# Editing a minibinder against a Bacillota acylphosphatase

Target, an acylphosphatase from Bacillota: MNFFKKFQTKYPKNPISATTEPLPIGDEVRMHYRFTGLVQGVGFRVEMWRRAMNMKLTGWVKNNFDGSVDAELQGPRQRIEKLIQQMHEIPRIHIETMDCQEIPLQEESEFELLNY

Starting binder: SDEEIERFRNMTKAEQVQYNIEKMEAYIAKLRARGPSPENDEIIRELQEHIRKLRAELARLQQ

Folding the sequences together gives this model.
């Protein structure tokens, strides 16, 4: 294994901070997120899926065994940032931490709901 | 595409709710076609609960 953990000092853990500094060049990006808090059993995955479908974002969202949620979102940066802000505004969902990281684009046509 | 997003934004609220219900129902059918799975059954249950809420909202919008 030639690549260990991704460093997190480059990406903010809180989306409010991330929304003020858009990523450079090109409007299409792919972001990986990990959410902790009250994020399972509260409709998080379906709420994200619905917004991604309406904003024509691709990727996936899945529950992890440890109670966290991972997601990957691909599309115009401004749409991804808007979706993330909307997720924070859902009253029954409480995001305690959010790690994010830019990753390479993928060929993809859908946004999937996944489970472990 | 931007055209599809603009069409969605120009829909009435009731049309948007109906559109989302249709997309959720299509996704449930896709999951069922993959065969029995406890994991997919949980996802289907969550989708069905959201559809129930959206159908109630649609009924209120049509009064």
């Amino acid at each position: 294994m030639n690549f260990f953990k991704k460093f997190q000092t480059k990406y903010p853990k809180n989306p409010i901070s991330a929304t003020t500094e858009p990523l450079p060049i090109g409007d299409e990006v792919r972001m990986h997120y990990r959410f902790t808090g009250l994020v399972q059993g509260v409709g998080f995955r379906v709420e994200m899926w619905r917004r991604a479908m309406n904003m024509k974002l691709t990727g996936w969202v899945k529950n992890n065994f440890d109670g966290s949620v991972d997601a990957e979102l691909q599309g115009p940066r401004q749409r991804i940032e808007k979706l993330i802000q909307q997720m924070h505004e859902i009253p029954r969902i409480h995001i305690e931490t959010m790690d994010c990281q830019e990753i390479p684009l993928q060929e993809e046509s859908e946004f999937e709901l996944l489970n472990y | 595409s931007d055209e599809e997003i603009e069409r969605f934004r120009n829909m009435t609220k009731a049309e948007q709710v109906q559109y989302n219900i249709e997309k959720m129902e299509a996704y449930i059918a896709k999951l069922r076609a993959r065969g029995p799975s406890p994991e997919n059954d949980e996802i289907i249950r969550e989708l069905q609960e959201h559809i129930r809420k959206l159908r109630a909202e649609l009924a209120r919008l049509q009064q």

All structures and outcomes here came from computer prediction, with nothing measured in a laboratory.

## 1. Tyrosine 27 to threonine, leucine 47 to isoleucine

In the starting design, the first baseline, the binder's Tyr27 on helix 2 packed against target Trp49 and Leu113 and hydrogen-bonded to Glu112 and the Leu113 backbone. Binder Leu47, on helix 3, touched target Val46 and Leu113.

The mutant came out behind in the prediction and was dropped, with no reliable bound structure. Threonine probably lacked tyrosine's reach, though either edit could have been responsible.

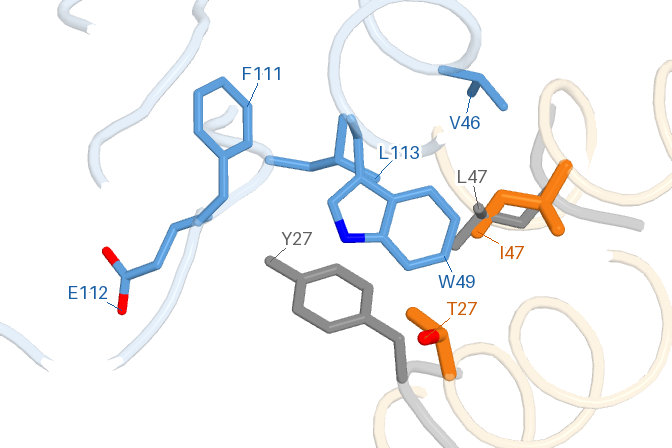
Tyrosine 27 to threonine and leucine 47 to isoleucine near target Val46, Trp49 and Leu113, with old side chains gray, new ones orange and target residues blue. Throughout, dashed lines are the polar contacts of just the one model drawn; some don't hold up in repeat predictions, and the text doesn't count them.

## 2. Phenylalanine 8 to isoleucine, tyrosine 27 to arginine

Binder Phe8, on helix 1, rested against target Asn54, while Tyr27 lay against target Trp49 and Leu113.

The pair was predicted to be damaging and was discarded. Its placement on the target was uncertain. Losing either aromatic ring may have weakened the packing.

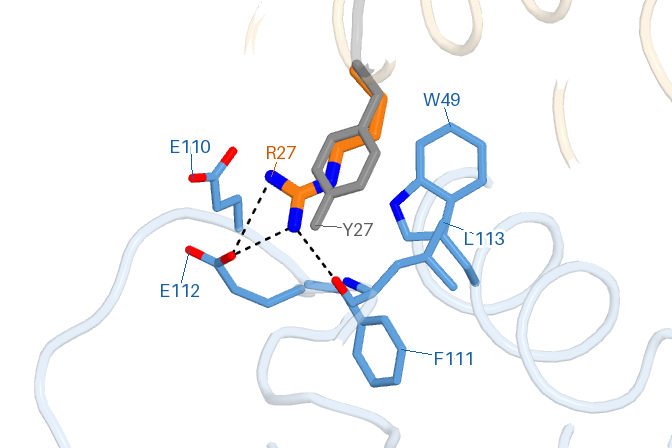
Tyrosine 27 to arginine, with target Trp49, Glu112 and Leu113.

## 3. Glutamate 4 to glutamine, phenylalanine 8 to histidine

On binder helix 1, Glu4 formed a salt bridge with target Lys56, and Phe8 touched target Asn54.

These edits were expected to hurt and were not kept. No dependable complex emerged. Glutamine removed a charge and histidine made the ring more polar, but their effects could not be separated.

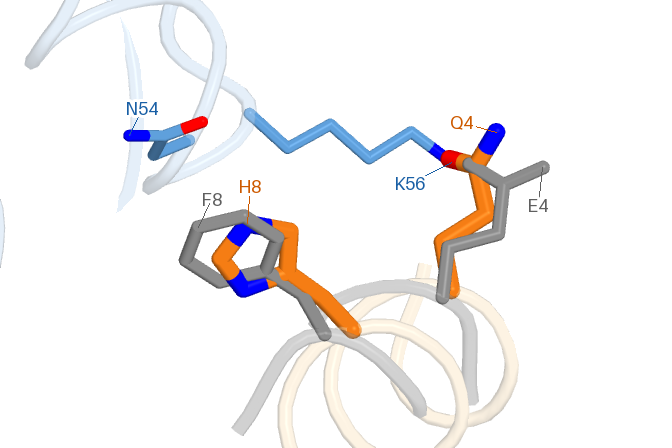
Glutamate 4 to glutamine and phenylalanine 8 to histidine, with target Asn54 and Lys56.

## 4. Glutamate 42 to aspartate

Glu42, on binder helix 3, hydrogen-bonded to target Asn115.

Shortening it was predicted to be tolerated, with little change, and the baseline stayed. Asp42 formed a salt bridge with target Arg45 instead, so one polar contact apparently made up for the other.

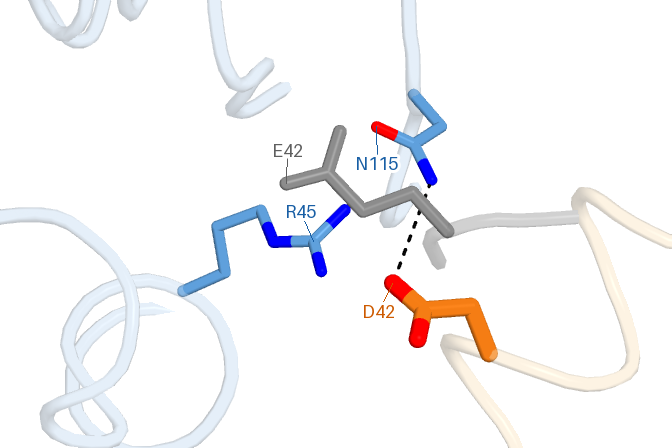
Glutamate 42 to aspartate, with target Arg45 and Asn115.

## 5. Lysine 23 to asparagine

Lys23, on binder helix 2, lay against target Met53.

The result was a predicted loss, so lysine remained. The mutant could not be placed with confidence. Lysine's hydrocarbon stem can cover a methionine, and short, polar asparagine probably could not.

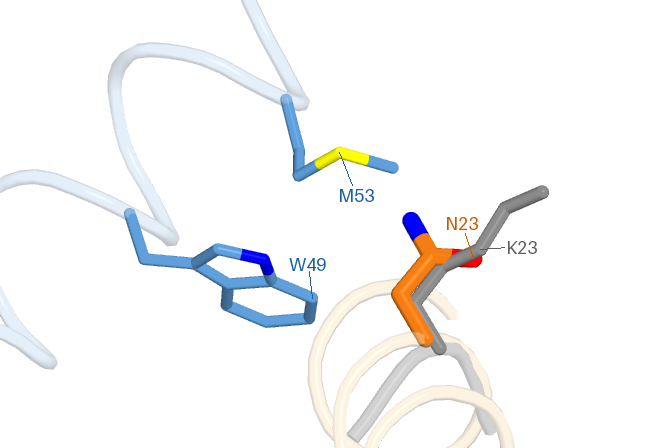
Lysine 23 to asparagine, overlaid on the baseline pose, with target Trp49 and Met53.

## 6. Histidine 50 to leucine

His50, on binder helix 3, contacted target Val46 and Glu47.

Leucine came out behind in the prediction and was set aside. Its contacts were unresolved, but a purely nonpolar side chain plausibly suited this spot poorly, with charged target residues nearby.

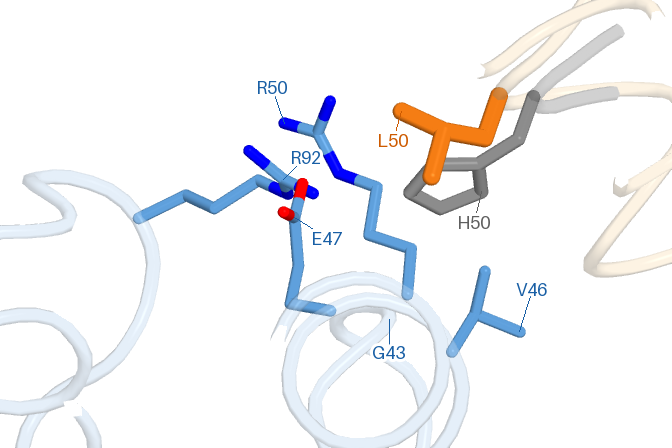
Histidine 50 to leucine, with target Val46, Glu47, Arg50 and Arg92.

## 7. Asparagine 20 to lysine

Asn20, on binder helix 2, packed against target Arg50 and hydrogen-bonded to target Asn54.

The edit was expected to hurt and was rejected. No trustworthy binding arrangement was found. Lysine may have been too long for the site, and its charge could have repelled target Arg50.

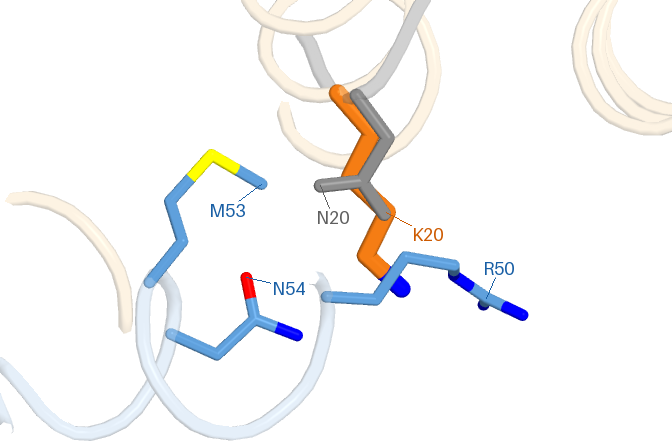
Asparagine 20 to lysine, with target Arg50, Met53 and Asn54.

## 8. Isoleucine 5 to threonine, lysine 30 to leucine

Binder Ile5, on helix 1, touched target Met55, Lys56 and Arg79. Binder Lys30, on helix 2, formed salt bridges with target Glu110 and Glu112.

A predicted loss left the baseline in place, and the mutant's position was unclear. Less nonpolar surface at position 5, the missing charge at position 30, or both could explain it.

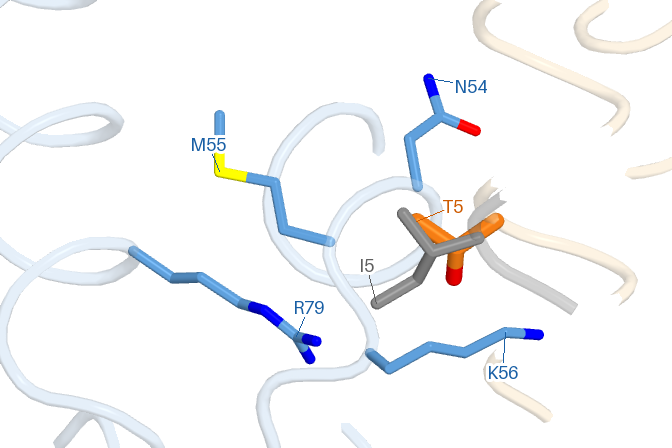
Isoleucine 5 to threonine, with target Met55, Lys56 and Arg79.

## 9. Serine 1 to glutamate, isoleucine 43 to phenylalanine

Ser1, at the binder's tip, only grazed target Lys56. Binder Ile43, on helix 3, sat against target Leu113 and Leu114.

The combination was predicted to be damaging and went no further, lacking a convincing bound structure. The larger ring may have crowded the target's strand, although neither edit was tried alone.

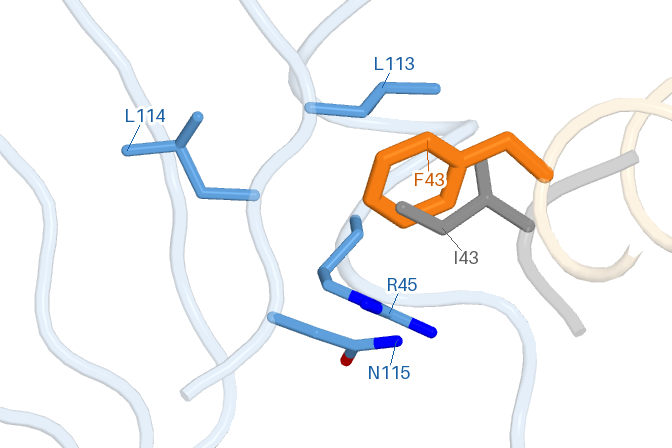
Isoleucine 43 to phenylalanine, with target Leu113, Leu114 and Asn115.

## 10. Tyrosine 27 to phenylalanine

This edit removed only the hydroxyl from binder Tyr27, which hydrogen-bonded to target Glu112 and the Leu113 backbone.

The mutant came out far behind in the prediction and was dropped. Even with the ring retained, no reliable complex formed. The hydroxyl's hydrogen bonds therefore seemed central, consistent with the earlier mutants that replaced this tyrosine.

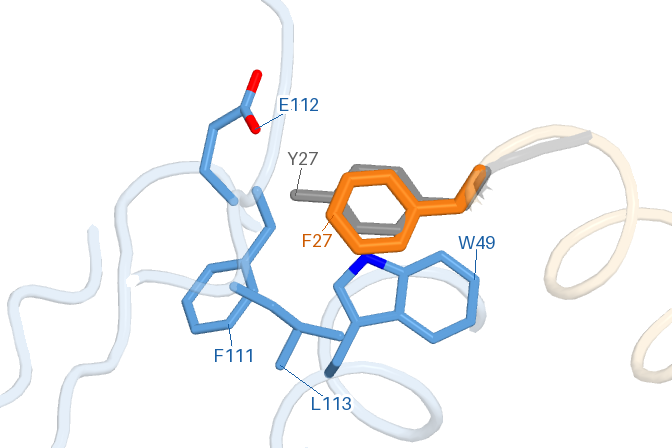
Tyrosine 27 to phenylalanine, overlaid on the baseline pose, with target Trp49, Glu112 and Leu113.

## 11. Tyrosine 27 to aspartate, glutamate 46 to lysine

Binder Tyr27 bridged target Trp49, Glu112 and Leu113, while Glu46, on binder helix 3, formed a salt bridge with target Arg45.

Together the edits were expected to hurt, and neither was kept. The binding geometry was undetermined. Besides the loss of tyrosine, each edit could have brought like charges together: binder Asp27 with target Glu112, and binder Lys46 with target Arg45.

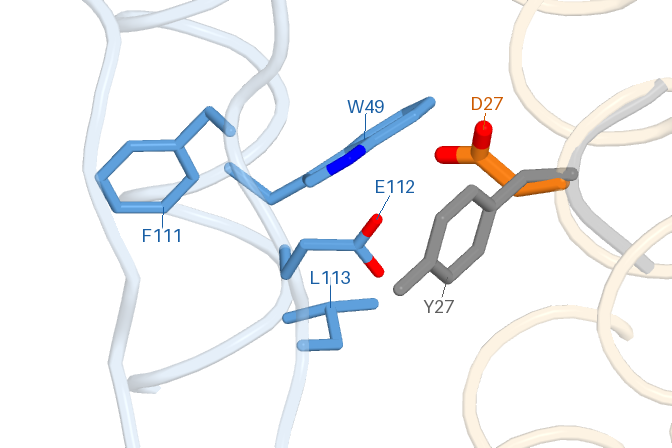
Tyrosine 27 to aspartate, overlaid on the baseline pose, with target Trp49, Glu112 and Leu113.

## 12. Glutamate 42 to methionine

The baseline still had Glu42, with its hydrogen bond to target Asn115.

Methionine gave a predicted loss and was discarded, with no dependable placement. Since aspartate had been tolerated, an acidic or polar tip probably mattered more here than length.

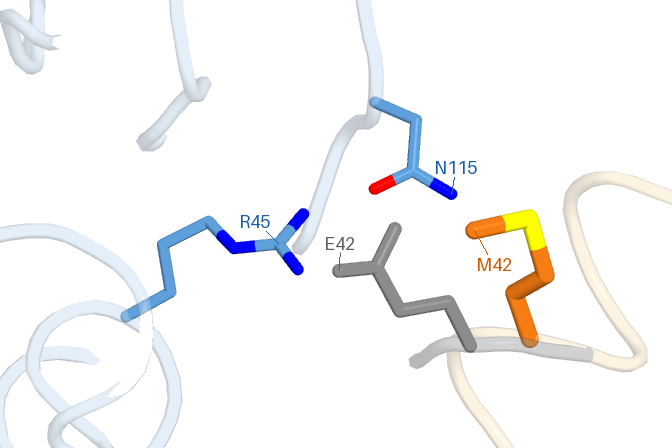
Glutamate 42 to methionine, with target Arg45 and Asn115.

## 13. Methionine 24 to glutamine

Met24, on binder helix 2, nestled against target Trp49 and Arg50.

The edit was predicted to be severely damaging, so methionine stayed. The complex could not be modelled confidently. Glutamine is similar in length, but its flexible, amide-tipped chain may have packed poorly against the tryptophan.

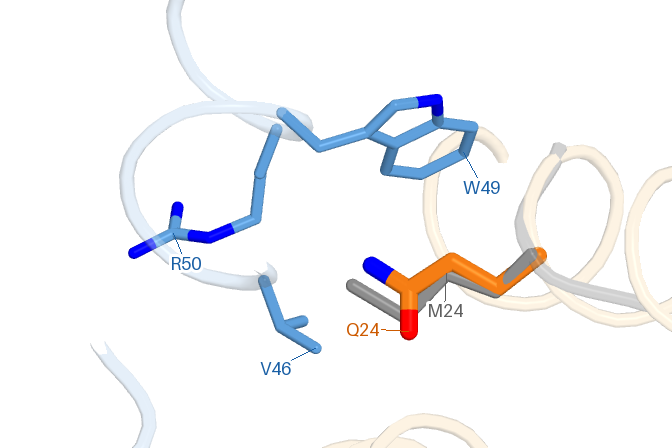
Methionine 24 to glutamine, overlaid on the baseline pose, with target Val46, Trp49 and Arg50.

## 14. Histidine 50 to aspartate

Binder His50 lay against target Val46 and Glu47.

This mutant came out far ahead in the prediction and became the baseline. Asp50 kept the Val46 contact and gained a salt bridge with target Arg50, which leucine could not have offered. That pairing apparently outweighed both the nearby negative charge of target Glu47 and a lost salt bridge between binder Lys30 and target Glu112.

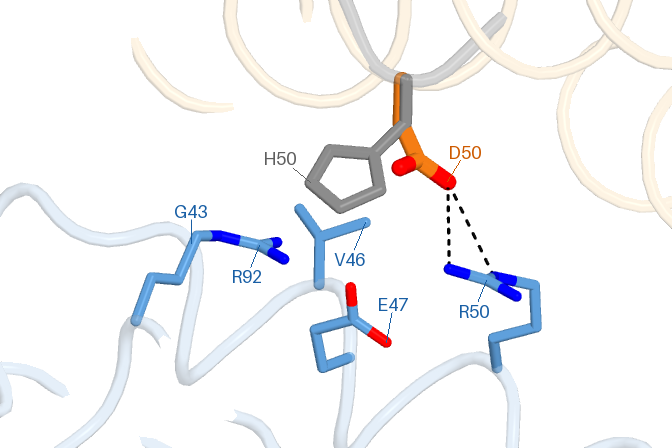
Histidine 50 to aspartate, with target Val46, Glu47, Arg50 and Arg92.

## 15. Lysine 23 to leucine

In the Asp50 baseline, binder Lys23 still rested on target Met53.

The predicted effect was roughly neutral, and lysine was retained. Leu23 touched target Trp49 as well as Met53, while binder Tyr19 lost its contact with Met53. Taken with the asparagine mutant, this suggested that position 23 needed hydrocarbon surface more than charge.

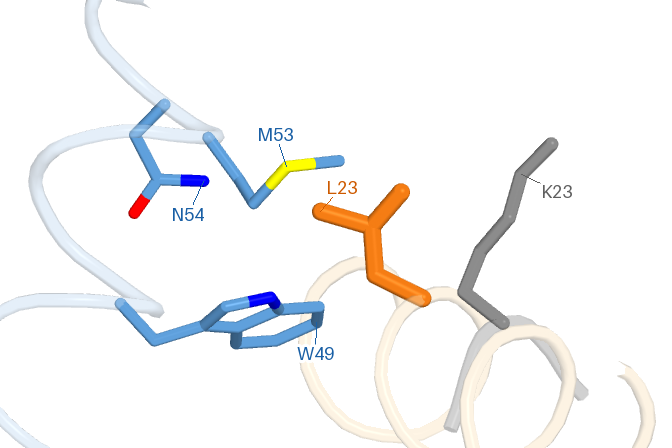
Lysine 23 to leucine, with target Trp49, Met53 and Asn54.

## 16. Lysine 13 to proline, methionine 24 to histidine

On binder helix 2, Lys13 had no lasting target contact, whereas Met24 packed against target Trp49 and Arg50.

The pair was predicted to be advantageous and joined Asp50 in a new baseline. Pro13 also stayed clear of the target, and His24 kept both of methionine's partners. Binder Ile5 gained target Leu23 but lost Met55 and Arg79. Binder Asn40 gained a hydrogen bond to target Asn115, binder Leu47 reached target Trp49, and binder Tyr19 left target Met53.

Histidine's flat ring may have packed where glutamine could not, or proline may have steadied the beginning of the helix. Neither edit could be credited alone.

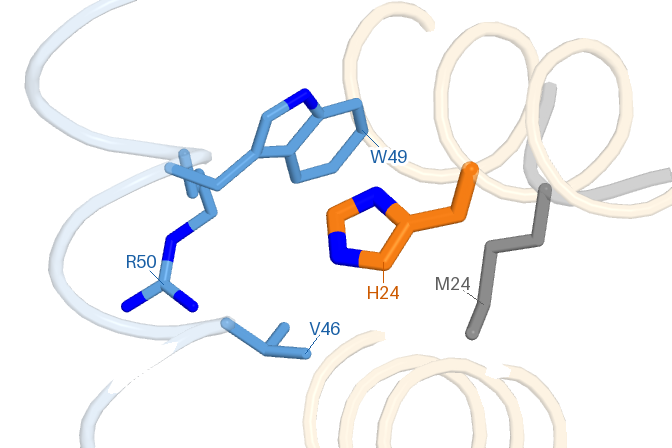
Methionine 24 to histidine, with target Val46, Trp49 and Arg50.

## 17. Asparagine 20 to glutamine

Binder Asn20 touched target Arg50 and hydrogen-bonded to target Asn54.

Lengthening it by one carbon produced a large predicted loss, and the edit was dropped. Gln20 kept the hydrogen bond but no longer packed against Arg50, and binder Phe8 lost its contact with target Asn54. As with lysine, the extra length probably disturbed a close fit.

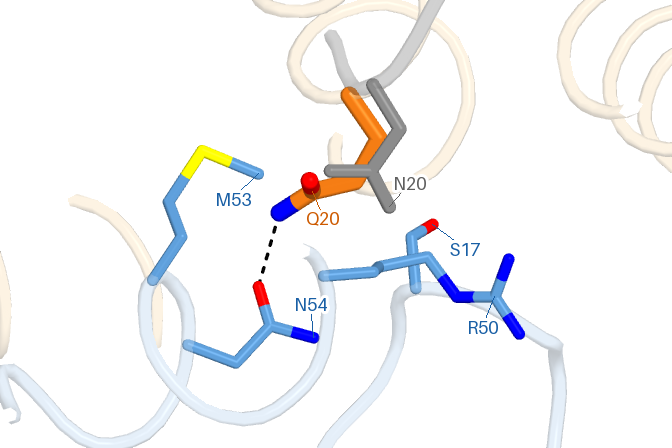
Asparagine 20 to glutamine, with target Arg50, Met53 and Asn54.

## What this target wants from a binder

The best design was mutant 16, carrying Pro13, His24 and Asp50. It came out far ahead of the start in the prediction, with a confidently modelled interface.

Final binder: SDEEIERFRNMTPAEQVQYNIEKHEAYIAKLRARGPSPENDEIIRELQEDIRKLRAELARLQQ

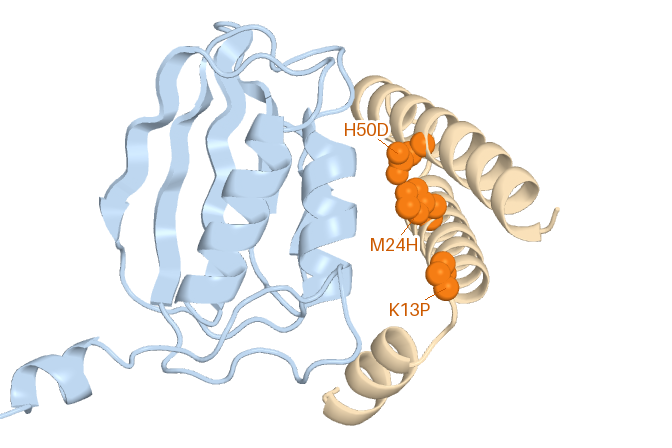
The final complex, with the target pale blue, the binder pale orange and side chains differing from the start as orange spheres.

The predictions favored three anchors on the binder: tyrosine at 27, with its hydroxyl bonding to target Glu112 and the Leu113 backbone; aspartate at 50, paired with target Arg50; and compact asparagine at 20, fitted against target Arg50 and Asn54.

Around them, the predictions favored methionine or histidine at binder position 24 against target Trp49, with histidine tried only alongside Pro13. Position 23 accepted lysine or leucine over target Met53, and position 42 accepted either acid. The final binder also kept nonpolar packing through Ile5, Phe8, Ile43 and Leu47, and salt bridges through Lys30 and Glu46, though these positions were edited only in pairs.

The predictions argued against removing the Tyr27 hydroxyl, lengthening residue 20, putting asparagine at 23 or glutamine at 24, and using nonpolar side chains at 42 or 50. Even edits that looked conservative brought large predicted losses where the fit appeared close.